# Designing a minibinder for a cyanobacterial putative restriction endonuclease domain

The surface this binder covers is a largely hydrophobic patch, formed by a short helix, the loop after it and a nearby strand, with charged residues around its rim. It belongs to a putative restriction endonuclease domain-containing protein from Cyanophyceae. All structures and changes in binding described here are computational predictions, unconfirmed by measurement.

Target sequence: MNAIQTTRLFTVNEYRQMAECGILKPEERTELIEGQVILMAAQKPPHAAISDNIEKYFRVLFEGVAAVRSQKPIVLSDRTEPEPDIALVRMQPRNYYDRHPTVEDLFLLVEVSDATLSFDINQKLAAYARSRVSDYWVADVNAGCIRIFRQPQNSEYLQQFFVHPGDLVTALAFPEKKIEIGQFFPS

Starting binder, 68 residues: GLISLPRKIAKRMVDNFLDIVENNKLSPKKIKKFRKLFKLFIEYFGDDYFDDEDKKKFRKIAKLLKKR

Here is the predicted structure of the unmutated complex.
């Protein structure tokens, strides 16, 4: 077997050093998932539009109670540092000036999936469950719905369900804040 | 299935290694750091992943990192 997955895996620190030293350039849009460097898919207009809609919606709804991050690193373990499309994290006085958020800072992780759906509901899902991400949403661009994953146990989520336009849902951490997911998708 | 870094990008990383080591003044501390990172890079991808041109670059990088 000559696949690169059969060799040594990166830690987050090693991955960051590759980037900081200029060995891995910023234009190589990547993320680290369980020690493997993964190339991020190019964003097409539907992905970008839905991501922007979610970001705008969340910034209004969670003003004063959570910080919204878009395509910025989160450190989930010593071998996993994704750049999710949207994350809700705890508010911090210095807005994470000194460090990236960790899983302990994370309320909700959202991936917007166009071409990457299989990866987002299989390999990423397993990595996020092992990292104890408690509320994981996959916005399916093509189906126009959201799949929600909760109750991480080992490499799986024990709860999963679909939410469609017209439905109301809440983030696990904010049961009082109703979300109209139809606002994410163009009609 | 696992998504791996495309071969094209891995080859650019080799070029970046060579450029940095060949064209910059590196302190002894940075040389030690680059040796460590280069070893990690090779272990991550494995020798069989790269062609003969890349392997020539590997030997050149290794030689430059041994020099003072």
């Amino acid at each position: 077997m000559n696949a690169i997955q059969t060799t040594r895996l990166f830690t987050v620190n090693e991955y960051r050093q590759m980037a900081e030293c200029g060995i891995l350039k910023p234009e190589e849009r990547t993320e680290l998932i369980e020690g493997q460097v993964i190339l991020m898919a190019a964003q097409k207009p539907p992905h970008a539009a839905i991501s922007d809609n979610i970001e705008k919606y969340f910034r209004v709804l969670f003003e004063g109670v959570a910080a919204v991050r878009s395509q910025k690193p989160i450190v989930l373990s010593d071998r996993t540092e994704p750049e999710p499309d949207i994350a809700l994290v705890r508010m911090q006085p210095r807005n994470y000036y000194d460090r990236h958020p960790t899983v302990e800072d994370l309320f909700l992780l959202v991936e917007v999936s166009d071409a990457t759906l299989s990866f987002d509901i299989n390999q990423k899902l397993a990595a996020y469950a092992r990292s104890r991400v408690s509320d994981y949403w996959v916005a399916d661009v093509n189906a126009g719905c959201i799949r929600i994953f909760r109750q991480p146990q080992n490499s799986e989520y024990l709860q999963q369900f679909f939410v469609h336009p017209g439905d109301l849902v809440t983030a696990l951490a904010f049961p009082e804040k109703k979300i109209e997911i139809g606002q994410f998708f163009p009609s | 299935g696992l998504i791996s870094l495309p071969r094209k990008i891995a080859k650019r990383m080799v070029d970046n290694f060579l450029d940095i080591v060949e064209n910059n003044k590196l302190s002894p501390k940075k040389i030690k750091k680059f040796r460590k990172l280069f070893k990690l890079f090779i272990e991550y991808f494995g020798d069989d992943y790269f062609d003969d041109e890349d392997k020539k670059k590997f030997r050149k990088i290794a030689k430059l990192l041994k020099k003072r």

The binder's helix 1 runs across target V37, L39 and the loop from G22 to E28. Helix 2 covers target F10 and the helix bearing M18 and C21, reaching R8 at the rim. Mutations are always in the binder, and each mutant is compared with the baseline, the best design up to that point.

## Helix 2 and the patch around target M18

With F34→R/L37→D, predicted affinity falls sharply. Binder F34 ordinarily lies against target C21 and I23, and L37 against target Q17 and M18. The mutant has no reliable pose, plausibly because burying charges on this nonpolar patch costs them their hydration.

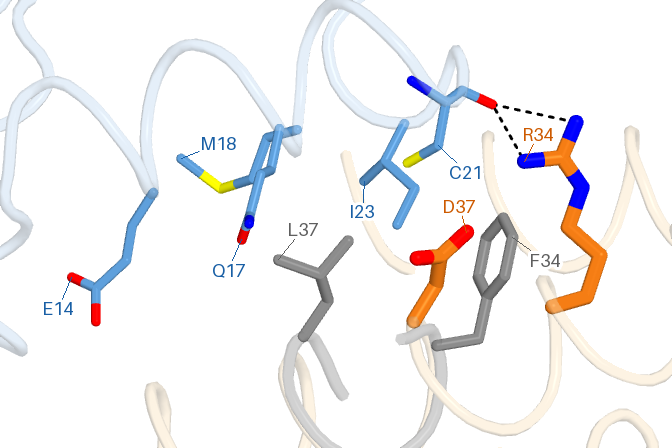
L37→D and F34→R beside target Q17, M18, C21 and I23, with old side chains gray, new ones orange and target residues blue. Each close-up shows one of several predicted models, with close polar atoms joined by dashes; some don't hold up in repeat predictions, and the text doesn't count them.

L40→I/D48→N leaves predicted affinity essentially unchanged, and the baseline stays. Isoleucine keeps leucine's contacts with target R8, F10 and E14 but loses M18, which binder F41 now meets, perhaps compensating. Binder position 48 has no lasting target contact in either form.

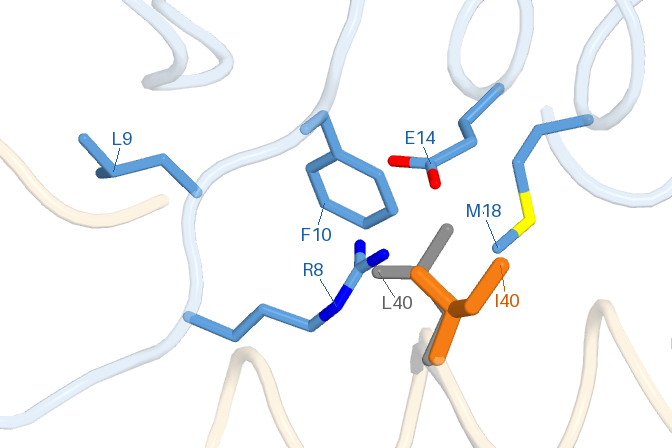
L40→I near target R8, F10, E14 and M18.

F17→S/E43→M is predicted to bind more weakly. Serine gives up phenylalanine's packing on target M18 and only grazes I23, while neutral methionine cannot keep glutamate's salt bridge to target R8. The binder also shifts, and either mutation could be responsible.

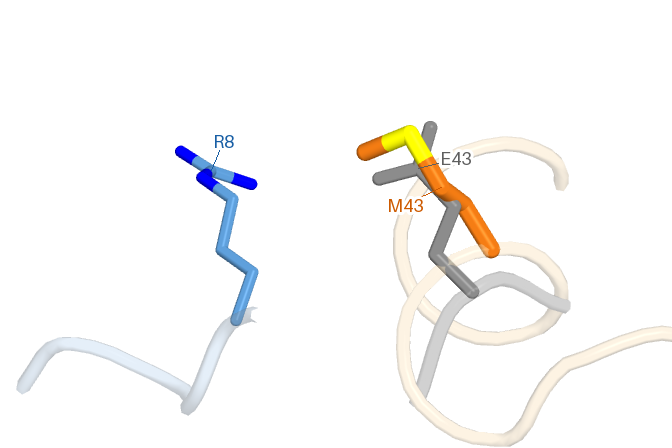
E43→M next to target R8.

F34→Y/L40→M/F45→R also ranks lower. Tyrosine keeps target C21 but loses I23, methionine loses target R8, and arginine gives up phenylalanine's contact with target I4. The pose moves, and the loss may reflect thinner packing in several places.

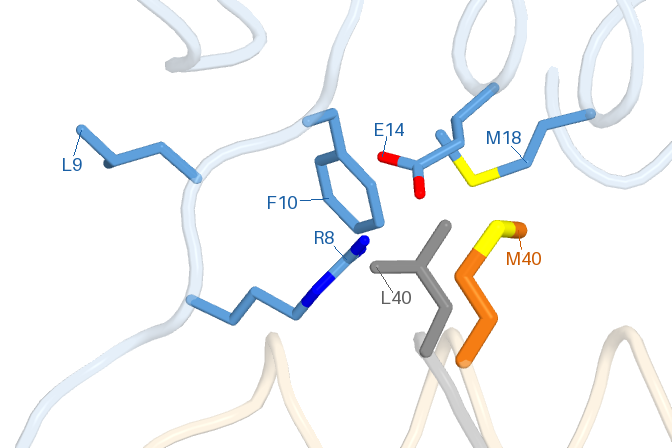
L40→M among target R8, F10, E14 and M18.

For P6→R/L40→A/F41→I, predicted affinity rises, making this the new baseline. Alanine retains only target R8 and F10, but I41 settles against target F10, M18 and I23, where phenylalanine had merely brushed M18. Arginine trades proline's packing on target L39 for glancing contact with target T6 and Q36. Smaller side chains may let helix 2 seat better in the shifted pose, though no mutation is tested alone.

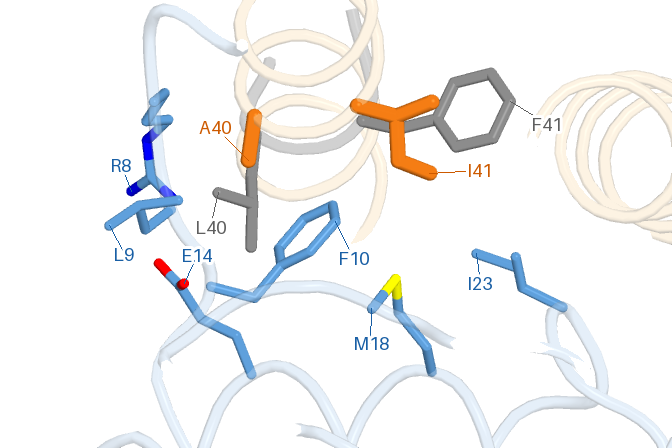
L40→A and F41→I with target R8, F10, E14, M18 and I23.

## Both helices around the target I23 loop

M13→R/F34→Y underperforms badly in silico, and no dependable pose emerges. In the baseline, binder M13 nestles among target M18, I23 and L24, while F34 touches target C21. Arginine probably suits that nonpolar pocket poorly, but tyrosine may share the blame.

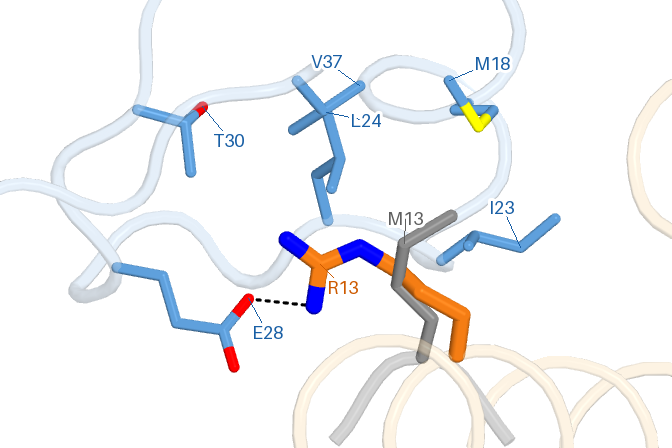
M13→R among target M18, I23, L24 and V37.

Predicted affinity is lower for R7→Q/I20→V/I41→V. Each valine is a carbon shorter than isoleucine and reaches less far: V20 keeps target G22 but loses I23, and V41 keeps target F10 but loses M18 and I23. Binder position 7 makes no sustained contact either way, so lost packing is the likelier cause.

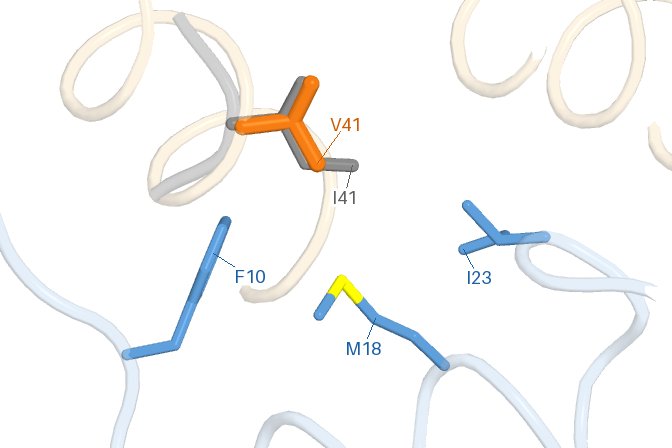
I41→V facing target F10, M18 and I23.

R12→K/N16→E is predicted to bind far more weakly. Lysine adds a salt bridge to target E28, where arginine only packed, and glutamate forms one with target K25. However, binder N16's hydrogen bond to the target I23 backbone disappears. Asparagine's amide can donate a hydrogen bond and a carboxylate cannot, and exposed salt bridges may be poor compensation.

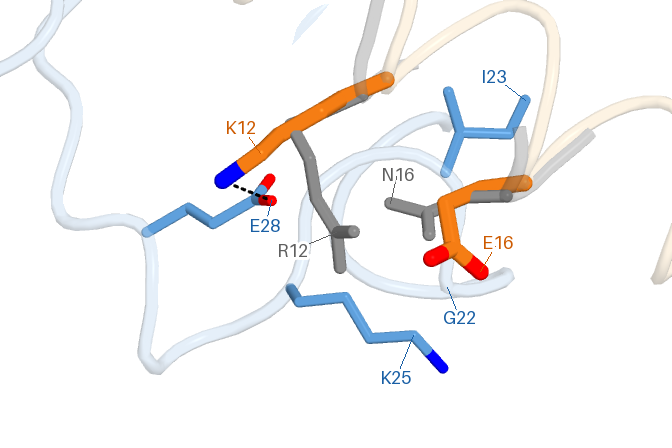
N16→E and R12→K beside target I23, K25 and E28.

I20→V/L37→I/A40→G ranks below the baseline. V20 again loses target I23, I37 exchanges target Q17 for I23, and glycine scarcely reaches target R8 and F10, which alanine packed against. Binder I41 also loses target F10 and I23. Glycine's low helix propensity may add to the cost.

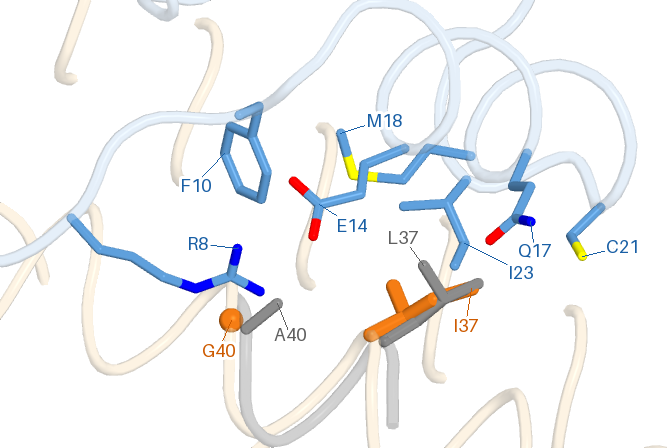
L37→I and A40→G with target R8, F10, Q17, M18 and I23.

I9→L/L37→W outperforms the baseline in silico and replaces it. Tryptophan keeps leucine's contacts with target Q17 and M18 and extends to F10, E14 and I23, suggesting that this patch has room for a broad ring. On helix 1, L9 keeps target L39 and exchanges L24 and T30 for V37. Either mutation, or both, could supply the gain.

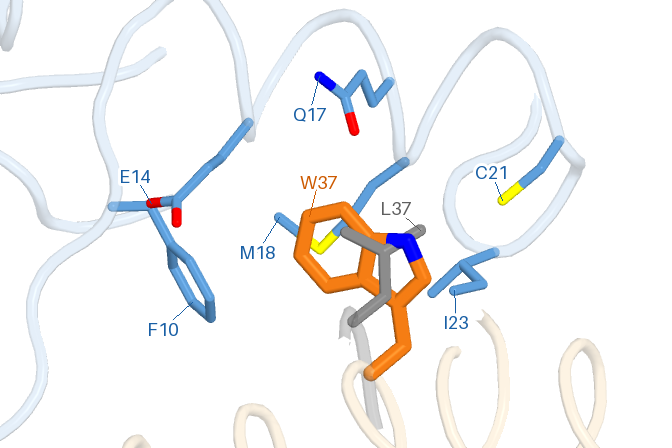
L37→W against target F10, E14, Q17, M18 and I23.

## Helix 1 along the target strand and loop

Predicted affinity falls steeply with L9→P/N16→Q, and the model finds no convincing pose. Proline probably distorts helix 1 where L9 lay on target V37 and L39. The longer glutamine may also misplace the amide that, in N16, hydrogen-bonds to target E28 and the I23 backbone.

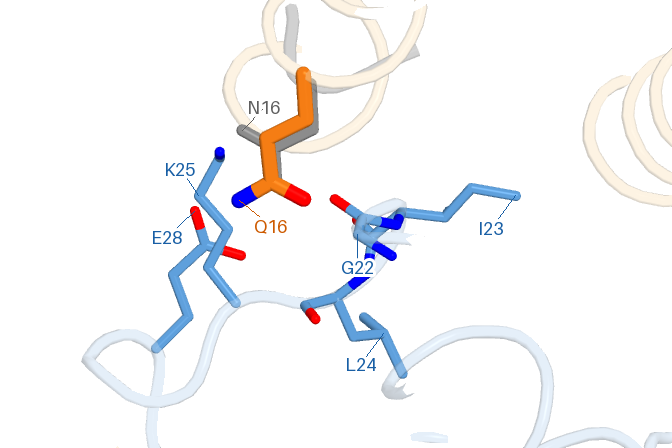
N16→Q, laid onto the earlier design's pose, near target I23, K25 and E28.

L2→F/L5→S/L9→F ranks far lower. F2 leaves target F119 for M1, and serine retains only a trace of L5's packing on target L39 and A41. F9 adds target L24 and T30 to V37 and L39, yet binder M13 and F34 both lose target I23. The bulkier ring may unseat other contacts, though the serine is an equally plausible cause.

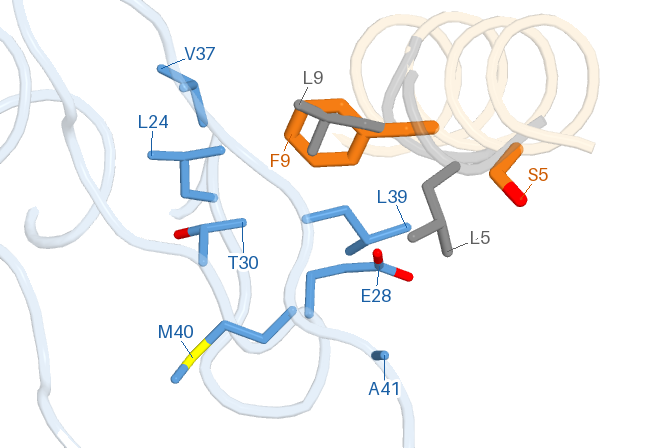
L9→F and L5→S with target L24, T30, V37, L39 and A41.

## The hydrophobic center and the target R8 rim

For L5→R/I41→R, predicted affinity is much lower, with no trustworthy pose. Binder L5 had covered target L39 and A41, and I41 had touched target I23. Long, charged side chains are probably hard to accommodate at these nonpolar contacts.

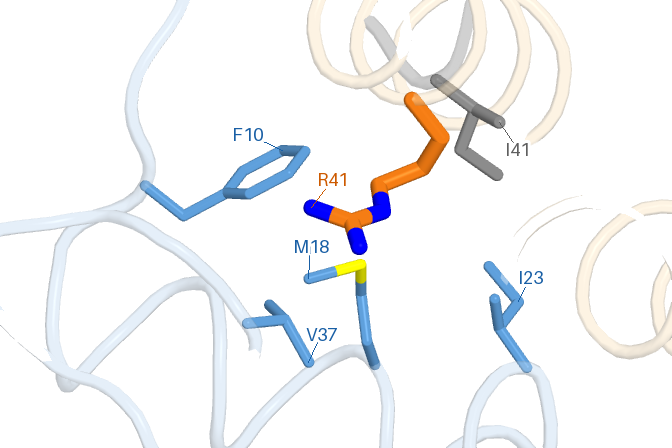
I41→R, laid onto the earlier design's pose, near target F10, M18, I23 and V37.

N16→Y/E43→D underperforms by a wide margin in silico. Tyrosine rests on target C21 and I23 without asparagine's hydrogen bonds, and the shorter aspartate only skims target T6 and R8, whereas glutamate packed on R8. The binder shifts and L2, L5 and K8 lose contacts, consistent with N16 helping to position helix 1.

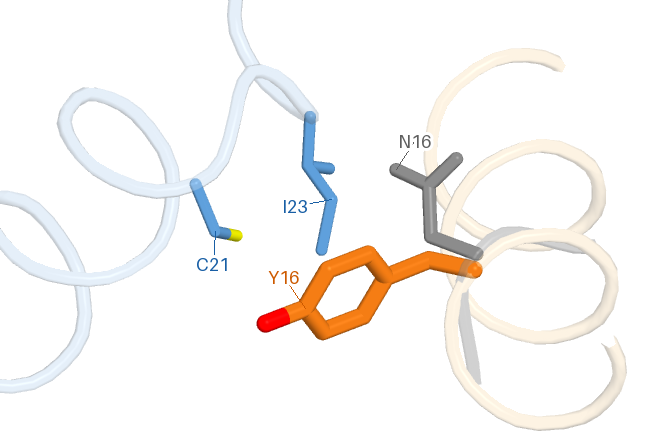
N16→Y near target C21 and I23, with the old binder laid onto the new pose.

I41→A/E43→Y is likewise predicted to bind much more weakly. Alanine loses isoleucine's contact with target I23, and tyrosine replaces glutamate's packing on target R8 with light touches on T6, T7 and R8. A gap left in the hydrophobic center could explain part of the drop.

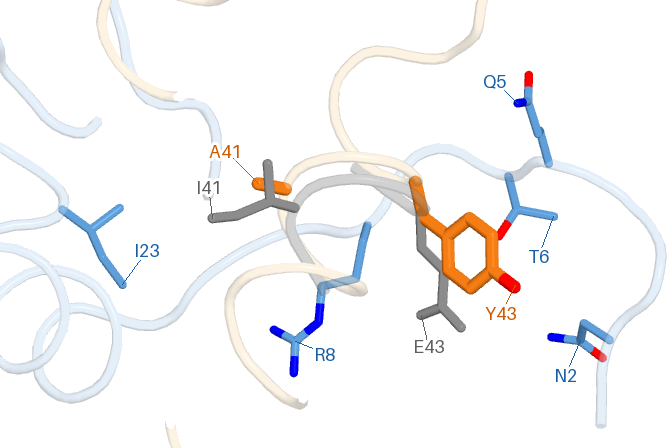
E43→Y and I41→A with target T6, R8 and I23.

E43→K/Y44→H ranks about level with the baseline, which is retained. Lysine still packs on target R8 and adds a hydrogen bond between their backbones, so a negative charge seems dispensable here. Histidine preserves tyrosine's packing on target F10 and Q36 and its hydrogen bond to the V37 backbone, while trading packing on R8 for a bond to its backbone.

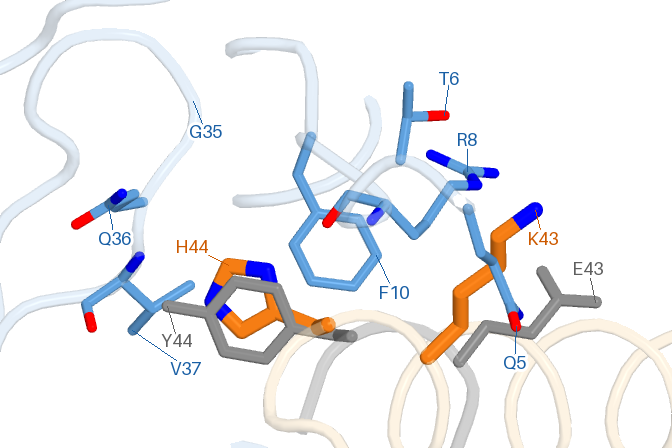
Y44→H and E43→K beside target R8, F10, Q36 and V37.

With F17→L/D54→T, predicted affinity is higher, and the mutant becomes the baseline. Leucine gives up phenylalanine's contact with target I23, and position 54, on binder helix 3, makes no persistent target contact before or after. Binder M13 regains target M18, perhaps given room by the smaller neighbor, but the contacts do not clearly explain the gain.

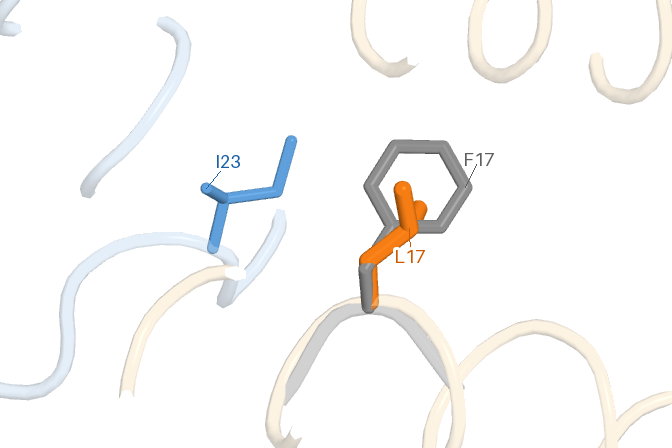
F17→L near target I23.

## The whole interface

The best design carries P6→R/I9→L/F17→L/L37→W/L40→A/F41→I/D54→T. It is predicted to bind far more tightly than the starting binder, and its interface is modelled with confidence.

Final binder: GLISLRRKLAKRMVDNLLDIVENNKLSPKKIKKFRKWFKAIIEYFGDDYFDDETKKKFRKIAKLLKKR

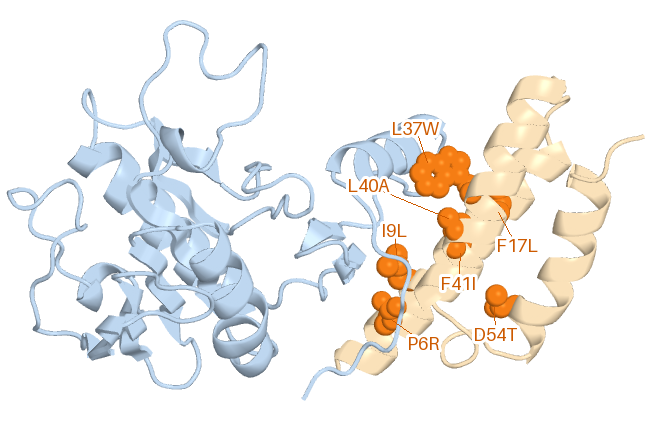
The final complex, with the target pale blue, the binder pale orange and side chains that differ from the start as orange spheres.

Since every mutant combines mutations, preferences at single positions remain inferences. The predictions favor a well-fitted hydrophobic center: a broad aromatic at binder position 37 spanning target F10, M18 and I23, supported by binder M13, I20, F34 and I41 around the target's helix and loop. Alanine suffices at binder position 40 and leucine at 17. Along target V37, L39 and A41, they favor leucines at binder positions 5 and 9, with binder L2 reaching target F119.

The favored polar contacts involve the target's backbone: asparagine at binder position 16 bonds to target I23, and tyrosine or histidine at 44 to target V37. Binder position 43 accepts a long side chain of either charge against target R8.

The predictions argue against charges at binder positions 5, 13, 34, 37 and 41, tyrosine at 34, shrinking I20 or I41, and proline or glycine within the contact helices. They also disfavor replacing binder N16, even in exchange for new salt bridges.